A minibinder for a bacterial thymidylate kinase

The target is thymidylate kinase from Planctomycetota, an enzyme that phosphorylates thymidine monophosphate on the way to DNA synthesis. Its binding site is built largely from helices and loops, and mixes aromatic and aliphatic surfaces with many charged side chains.

Target sequence: MFFVFDGADGTGKTTQLNRLADWLSEQGHEVVTCKDPGTTELGERLREILLSKSDTPIHMRSEMMLFTTARTQLVEQIVRPALQAGKVVVLDRYVLSTVVYQGHAGPLDPTAIRRVNDFATDGLWPIRTFVLDLPTEIAMQRLGDSLDRMESRGMAYFEKVRAGFLAEAEGQPDISVIDATRTADQIAEAIRTIAQSVIEQQTATGNEAAAGGAN

Starting binder, 92 residues: SDAARAALRRIRDRARAGDRDLRTLFEDLLAYGEALGAIDEDDVNLDPDDPNEVFELAFLLGLPGHPQIFMLDLTPDEVVRVVARAAEHVLN

Nothing here is measured: all structures and effects on binding are model predictions. Every mutation is in the binder, and each mutant is built on and compared with the best design so far.

The first mutant, p.Ile69Trp, replaces a helix 4 residue that only grazes target Leu50. What follows for binding is a predicted enhancement, and the mutation is kept. The tryptophan lies against target Leu50, Leu51 and Glu63 and hydrogen-bonds to the glutamate. The indole probably suits this mixed surface because it offers both a broad nonpolar face and a hydrogen-bond donor.

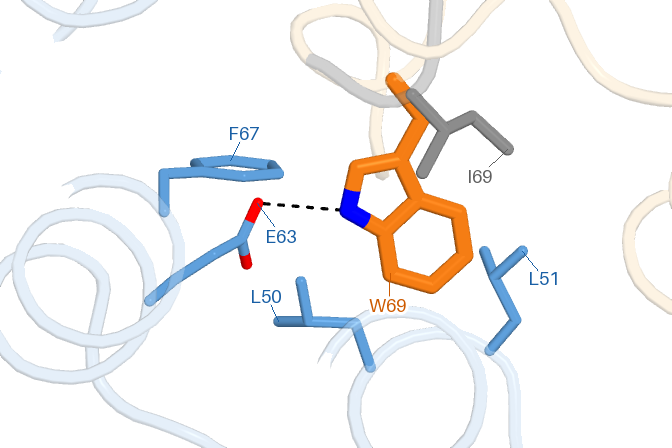
Binder p.Ile69Trp beside target Leu50, Leu51, Glu63 and Phe67, with the old side chain gray, the new one orange and target residues blue. Here and below, any dashes link polar atoms that lie close in one sampled model; the discussion ignores those that don't recur across predictions.

The next mutant combines p.Phe59Ile, p.Asp73Asn and p.Arg85Phe. In helix 3, Phe59 rests on target Gly154, Tyr157 and Phe158; loop residue Asp73 pairs with target Arg93; and Arg85, in helix 5, touches target Lys53. The predicted outcome is a loss of affinity. Ile59 reaches only Phe158, Asn73 forfeits the salt bridge, and Phe85 makes almost no contact. Any of these losses could be responsible.

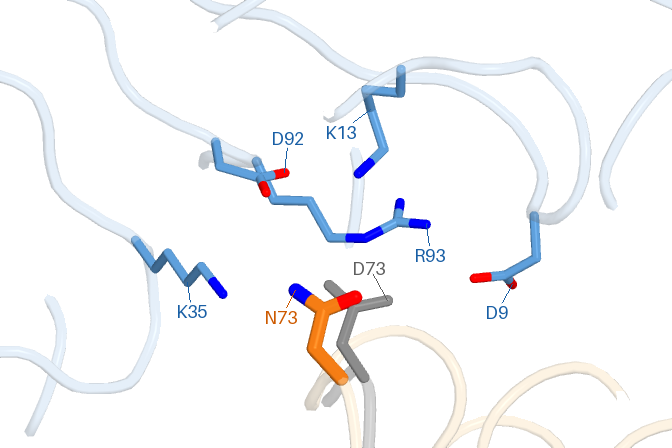
Binder p.Asp73Asn with target Asp9, Lys13, Lys35, Asp92 and Arg93.

With p.Gly37Trp, p.Phe59Gln and p.Arg81Tyr, the changes fall on a loop glycine near target Arg149, the same phenylalanine, and a helix 5 arginine paired with target Glu48. Probably, they leave the binder holding the target less tightly. Trp37 finds no new partner, Gln59 only skims target Phe158, and Tyr81 trades the salt bridge for contacts with target Lys53. Lost aromatic packing and lost charge pairing are both plausible causes.

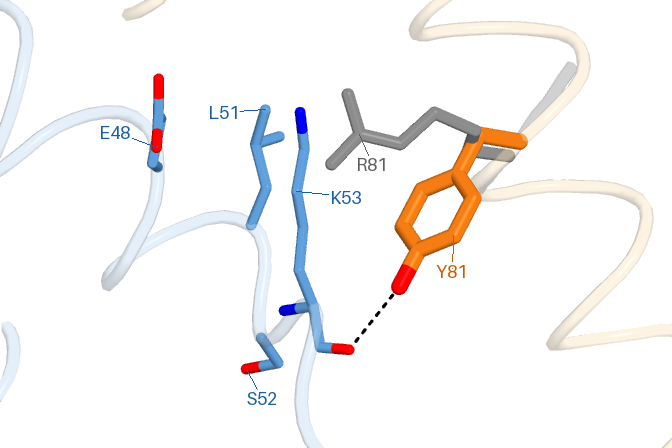
Binder p.Arg81Tyr with target Glu48, Leu51, Ser52 and Lys53.

Another mutant carries p.Val44Trp, p.Phe59Trp and p.Leu74Ala. Besides Phe59 on its aromatic patch, it alters two loop residues: Val44, loosely near target Leu143, and Leu74, against target Leu51. It is expected to weaken the complex greatly. Trp44 gains packing on Leu143, but Trp59 exchanges target Tyr157 for Arg153, and Ala74 largely gives up Leu51. Added bulk apparently fails to compensate for the displaced contacts.

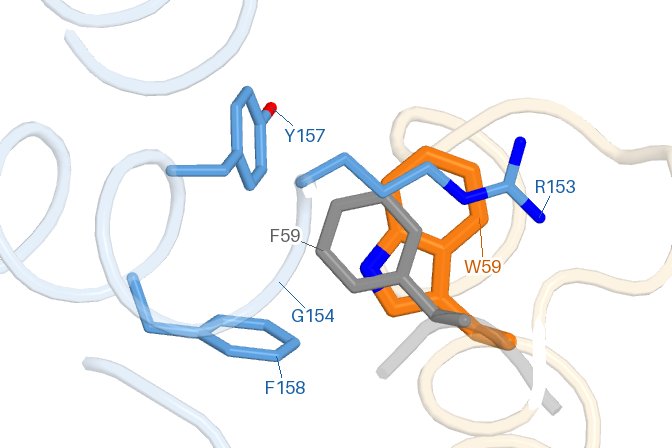
Binder p.Phe59Trp with target Arg153, Gly154, Tyr157 and Phe158.

The binder is next changed by p.Asp40Glu, p.Asp43Tyr and p.Phe70Arg. In the loop, the Asp40 backbone bonds to target Ser146 and Asp43 pairs with target Arg149; in helix 4, Phe70 sits against target Asp9, Tyr101 and Phe158. What follows is a severe predicted impairment. The binder cannot be placed reliably, so its new contacts are unknown. Putting a charge between aromatic rings may be costly, but that remains conjecture.

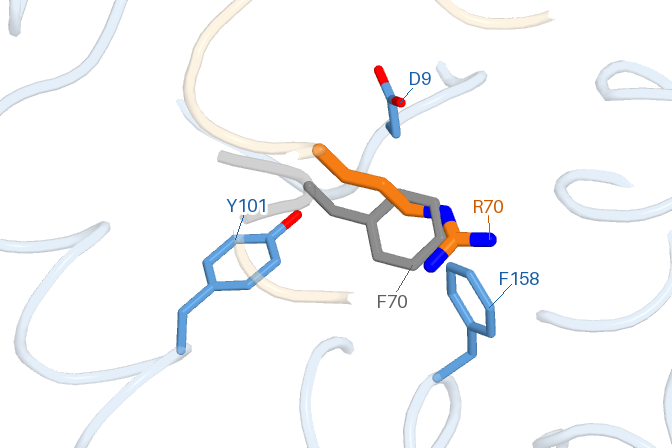
Binder p.Phe70Arg with target Asp9, Tyr101 and Phe158.

The mutation p.Leu46Phe enlarges a loop residue lying on target Arg142 and Leu143. The prediction is essentially no change in affinity, and leucine stays. The ring touches the same two residues, suggesting that either hydrophobic side chain covers this surface adequately.

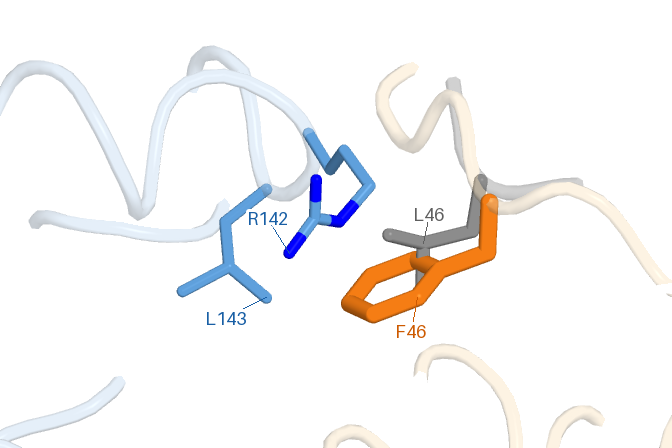
Binder p.Leu46Phe with target Arg142 and Leu143.

Next come p.Glu56Val, p.Leu60Gln and p.Phe70Gln. In helix 3, Glu56 touches target Met140 and Phe158 and pairs with Arg142, while Leu60 contacts target Met150, Glu151, Gly154, Met155 and Phe158. Phe70 also meets Phe158. Probably, this mutant binds far less tightly. Val56 nearly loses touch, Gln60 shifts to target Leu143 and Arg153, and Gln70 keeps its neighbors while adding hydrogen bonds to target Arg93 and Tyr101. Those bonds seem a poor exchange for the salt bridge and nonpolar cover.

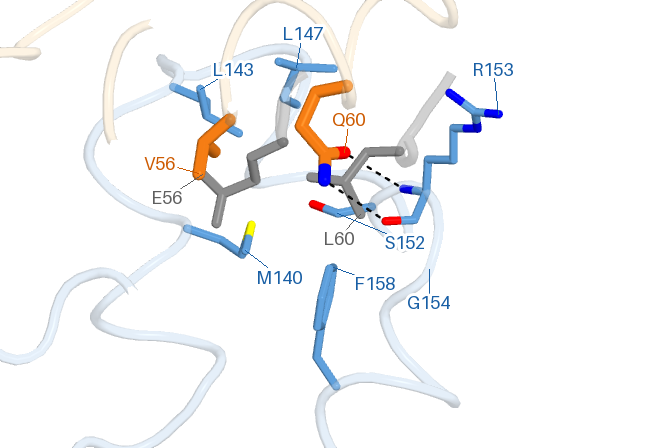
Binder p.Leu60Gln and p.Glu56Val with target Met140, Leu143, Arg153, Gly154, Phe158 and neighbors.

The combination p.Ala38Tyr, p.Leu60Tyr and p.Phe70Lys alters a loop alanine just brushing target Arg149 and Met150, along with the two hydrophobic residues beside target Phe158. It is expected to weaken the complex. Tyr38 gains contacts, including a hydrogen bond to target Arg153, and Lys70 pairs with target Asp9. However, Lys70 leaves target Tyr101, and Tyr60 loses its backbone bond to target Glu151. Disturbing this cluster may outweigh the gains.

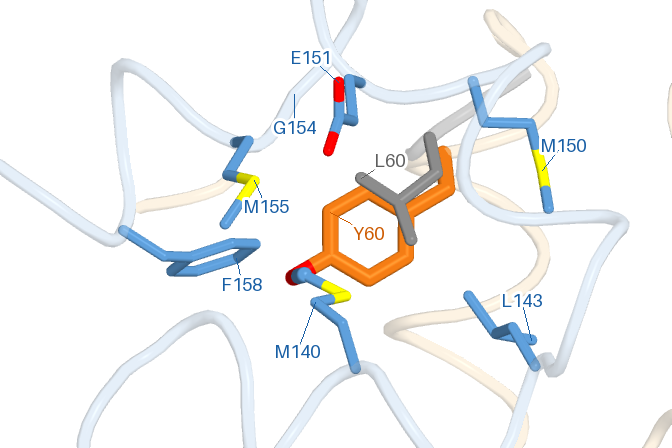
Binder p.Leu60Tyr with target Met140, Leu143, Met150, Glu151, Gly154, Met155 and Phe158.

The mutation p.Asn45Arg changes a loop residue joined to target Arg142 by a backbone-to-backbone hydrogen bond. No net effect on binding is predicted, and it is not adopted. Arginine preserves the bond and adds packing on Arg142. A main-chain contact plausibly cares little which side chain is attached.

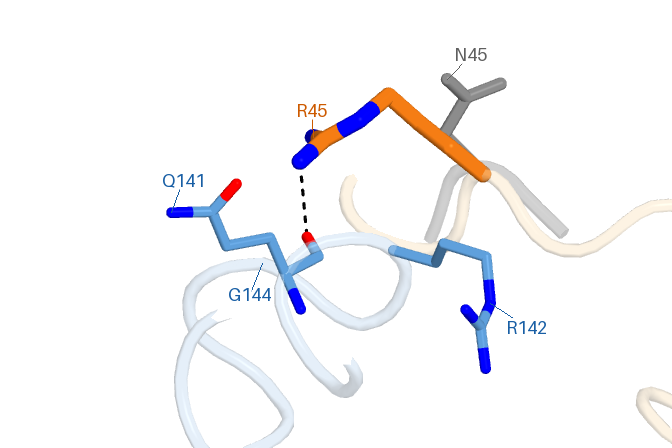
Binder p.Asn45Arg with target Gln141, Arg142 and Gly144.

Nearby, p.Asp43Asn neutralizes a residue that pairs with target Arg149 but also lies close to target Asp145. Predicted affinity is about the same, so aspartate remains. The asparagine makes only glancing contacts. Removing an attraction and a repulsion together may leave the balance unchanged.

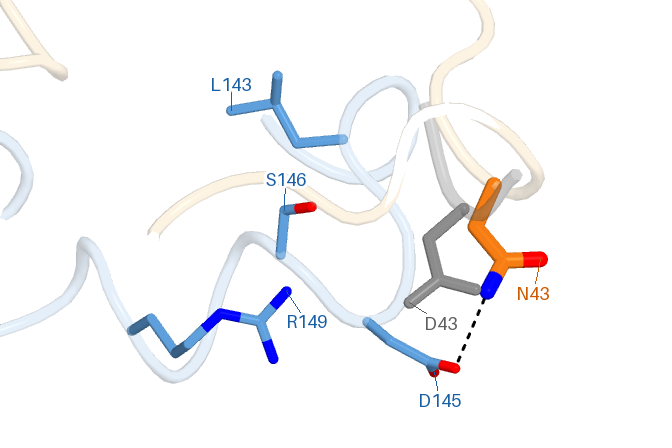
Binder p.Asp43Asn with target Leu143, Asp145, Ser146 and Arg149.

The mutations p.Asp43Trp, p.Glu56Val and p.Leu72Val replace that aspartate, the glutamate paired with target Arg142, and a helix 4 leucine against target Pro37 and Phe67. Probably, they leave the binder much more loosely bound. Trp43 settles on target Gly144 and Asp145, Val56 keeps its packing but cannot form the salt bridge, and Val72 no longer reaches Pro37. Both mutants containing Val56 fare very poorly, although neither isolates it.

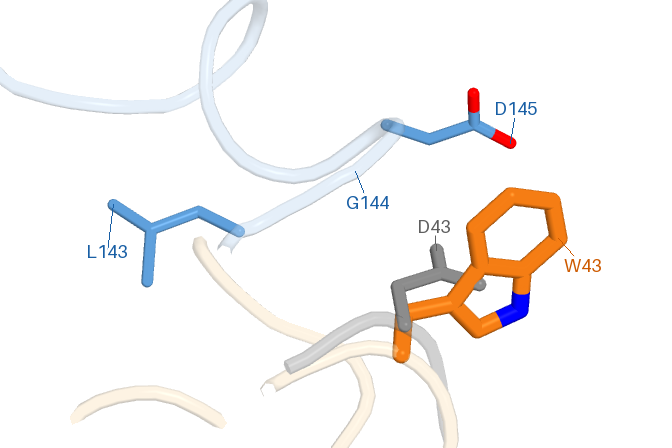
Binder p.Asp43Trp, with the old binder laid onto the new pose, beside target Leu143, Gly144 and Asp145.

Another mutant joins p.Asn52Asp, p.His66Asn and p.Met71Glu. Asn52 in helix 3 and His66 in a loop have no steady partners, whereas Met71 in helix 4 nestles among target Phe67, Arg93, Ser97, Thr98, Tyr101 and Gln102. The mutant is expected to strengthen the complex, and all three mutations are carried forward. Glu71 retains much of the packing and adds hydrogen bonds to target Thr98 and Gln102. Asn66 touches target Lys53 and bonds to target Glu63, while binder Trp69 switches from Glu63 to the backbone of target Leu50. Asp52 meets target Asp9 despite their like charges. Better pairing of polar groups is a likely explanation, but no single mutation can be credited.

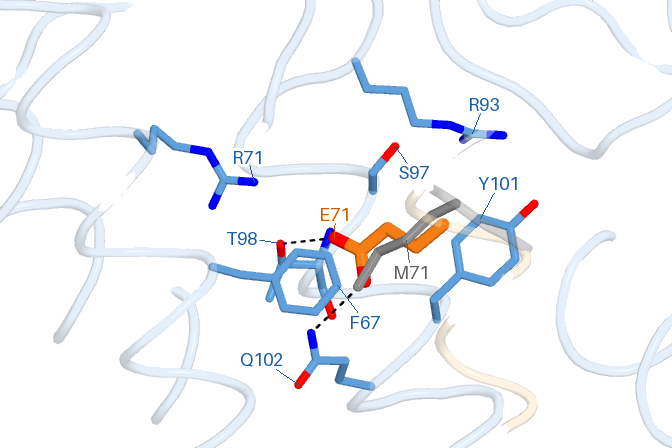
Binder p.Met71Glu with target Phe67, Arg71, Arg93, Ser97, Thr98, Tyr101 and Gln102.

On this background, p.Asn45Arg again replaces the residue whose backbone bonds to target Arg142. What follows for predicted binding is no net effect, and asparagine stays. The bond survives and packing on Arg142 is added, again consistent with a position that works mainly through its backbone.

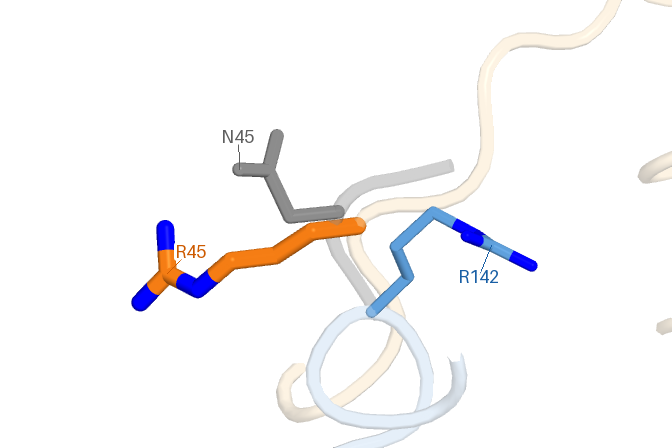
Binder p.Asn45Arg with target Arg142.

The same mutation is then combined with p.Asp43Glu and p.Leu60Ala. Here Asp43 lies near target Asp145, and Leu60 rests on target Gly154 and Phe158, its backbone bonded to Glu151. The predicted outcome is reduced affinity. Glu43 gains hydrogen bonds to target Asp145 and Ser146, but Ala60 loses all three partners and touches target Leu147 instead. Since Arg45 alone is neutral and Glu43 adds contacts, shortening the leucine is the likeliest cause.

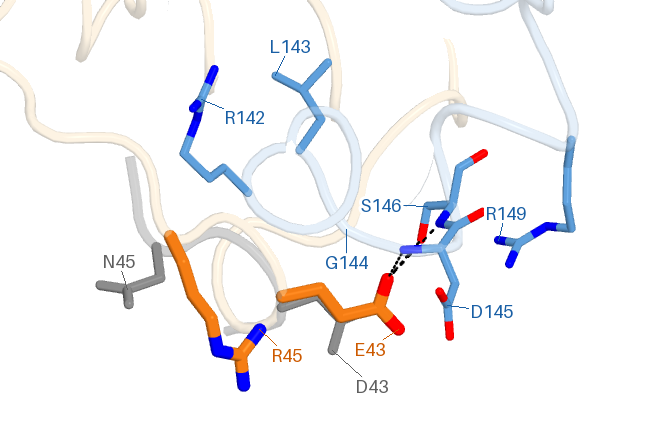
Binder p.Asp43Glu and p.Asn45Arg with target Arg142, Leu143, Gly144, Asp145, Ser146 and Arg149.

The mutation p.Asp73Tyr replaces a carboxylate that forms salt bridges with target Lys13 and Arg93, close to the acidic target residues Asp9 and Asp92. Probably, it leaves the binder holding on far less tightly. Tyrosine hydrogen-bonds to Lys13, Asp92 and Arg93, but both salt bridges vanish. Neutral bonds from a bulky ring appear unable to replace a compact negative charge, which also fits the decline of the Asn73 mutant.

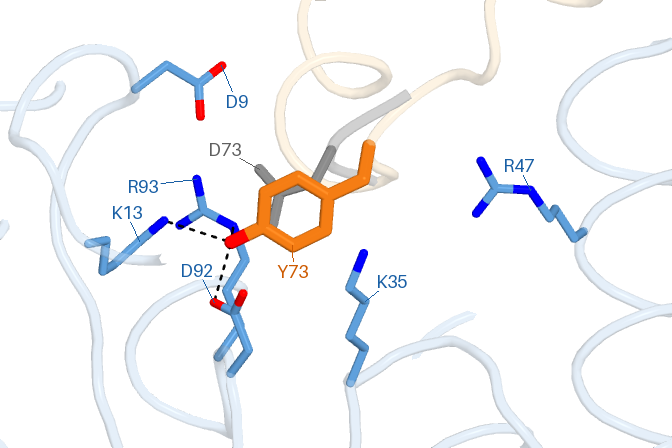
Binder p.Asp73Tyr with target Asp9, Lys13, Lys35, Arg47, Asp92 and Arg93.

The best design overall carries p.Asn52Asp, p.His66Asn, p.Ile69Trp and p.Met71Glu. It has a confidently modelled interface and is predicted to bind far better than the starting binder.

Final sequence: SDAARAALRRIRDRARAGDRDLRTLFEDLLAYGEALGAIDEDDVNLDPDDPDEVFELAFLLGLPGNPQWFELDLTPDEVVRVVARAAEHVLN

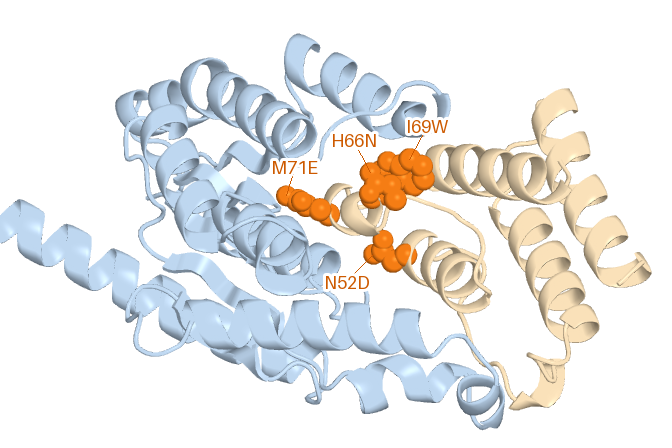
The final complex, with the target pale blue, the binder pale orange and side chains that differ from the start as orange spheres.

For this target, the predictions favor a binder anchored by helix 4 and the loop after it. The clearest preferences, each tested alone, are tryptophan at position 69 beside target Leu50 and Leu51, and aspartate at 73 against target Lys13 and Arg93. Glu71, bonding to target Thr98 and Gln102, is favored in company with Asp52 and Asn66.

Evidence from combined mutations also favors keeping binder Phe59, Leu60 and Phe70 around target Phe158, Leu72 against target Pro37 and Phe67, and the charges of Glu56 and Arg81 near target Arg142 and Glu48. Binder positions 43, 45 and 46 tolerate asparagine, arginine and phenylalanine, respectively, without predicted benefit. The changes to avoid are removing the charge at 73 and resizing or adding polarity to the hydrophobic cluster, even when the replacement brings new hydrogen bonds.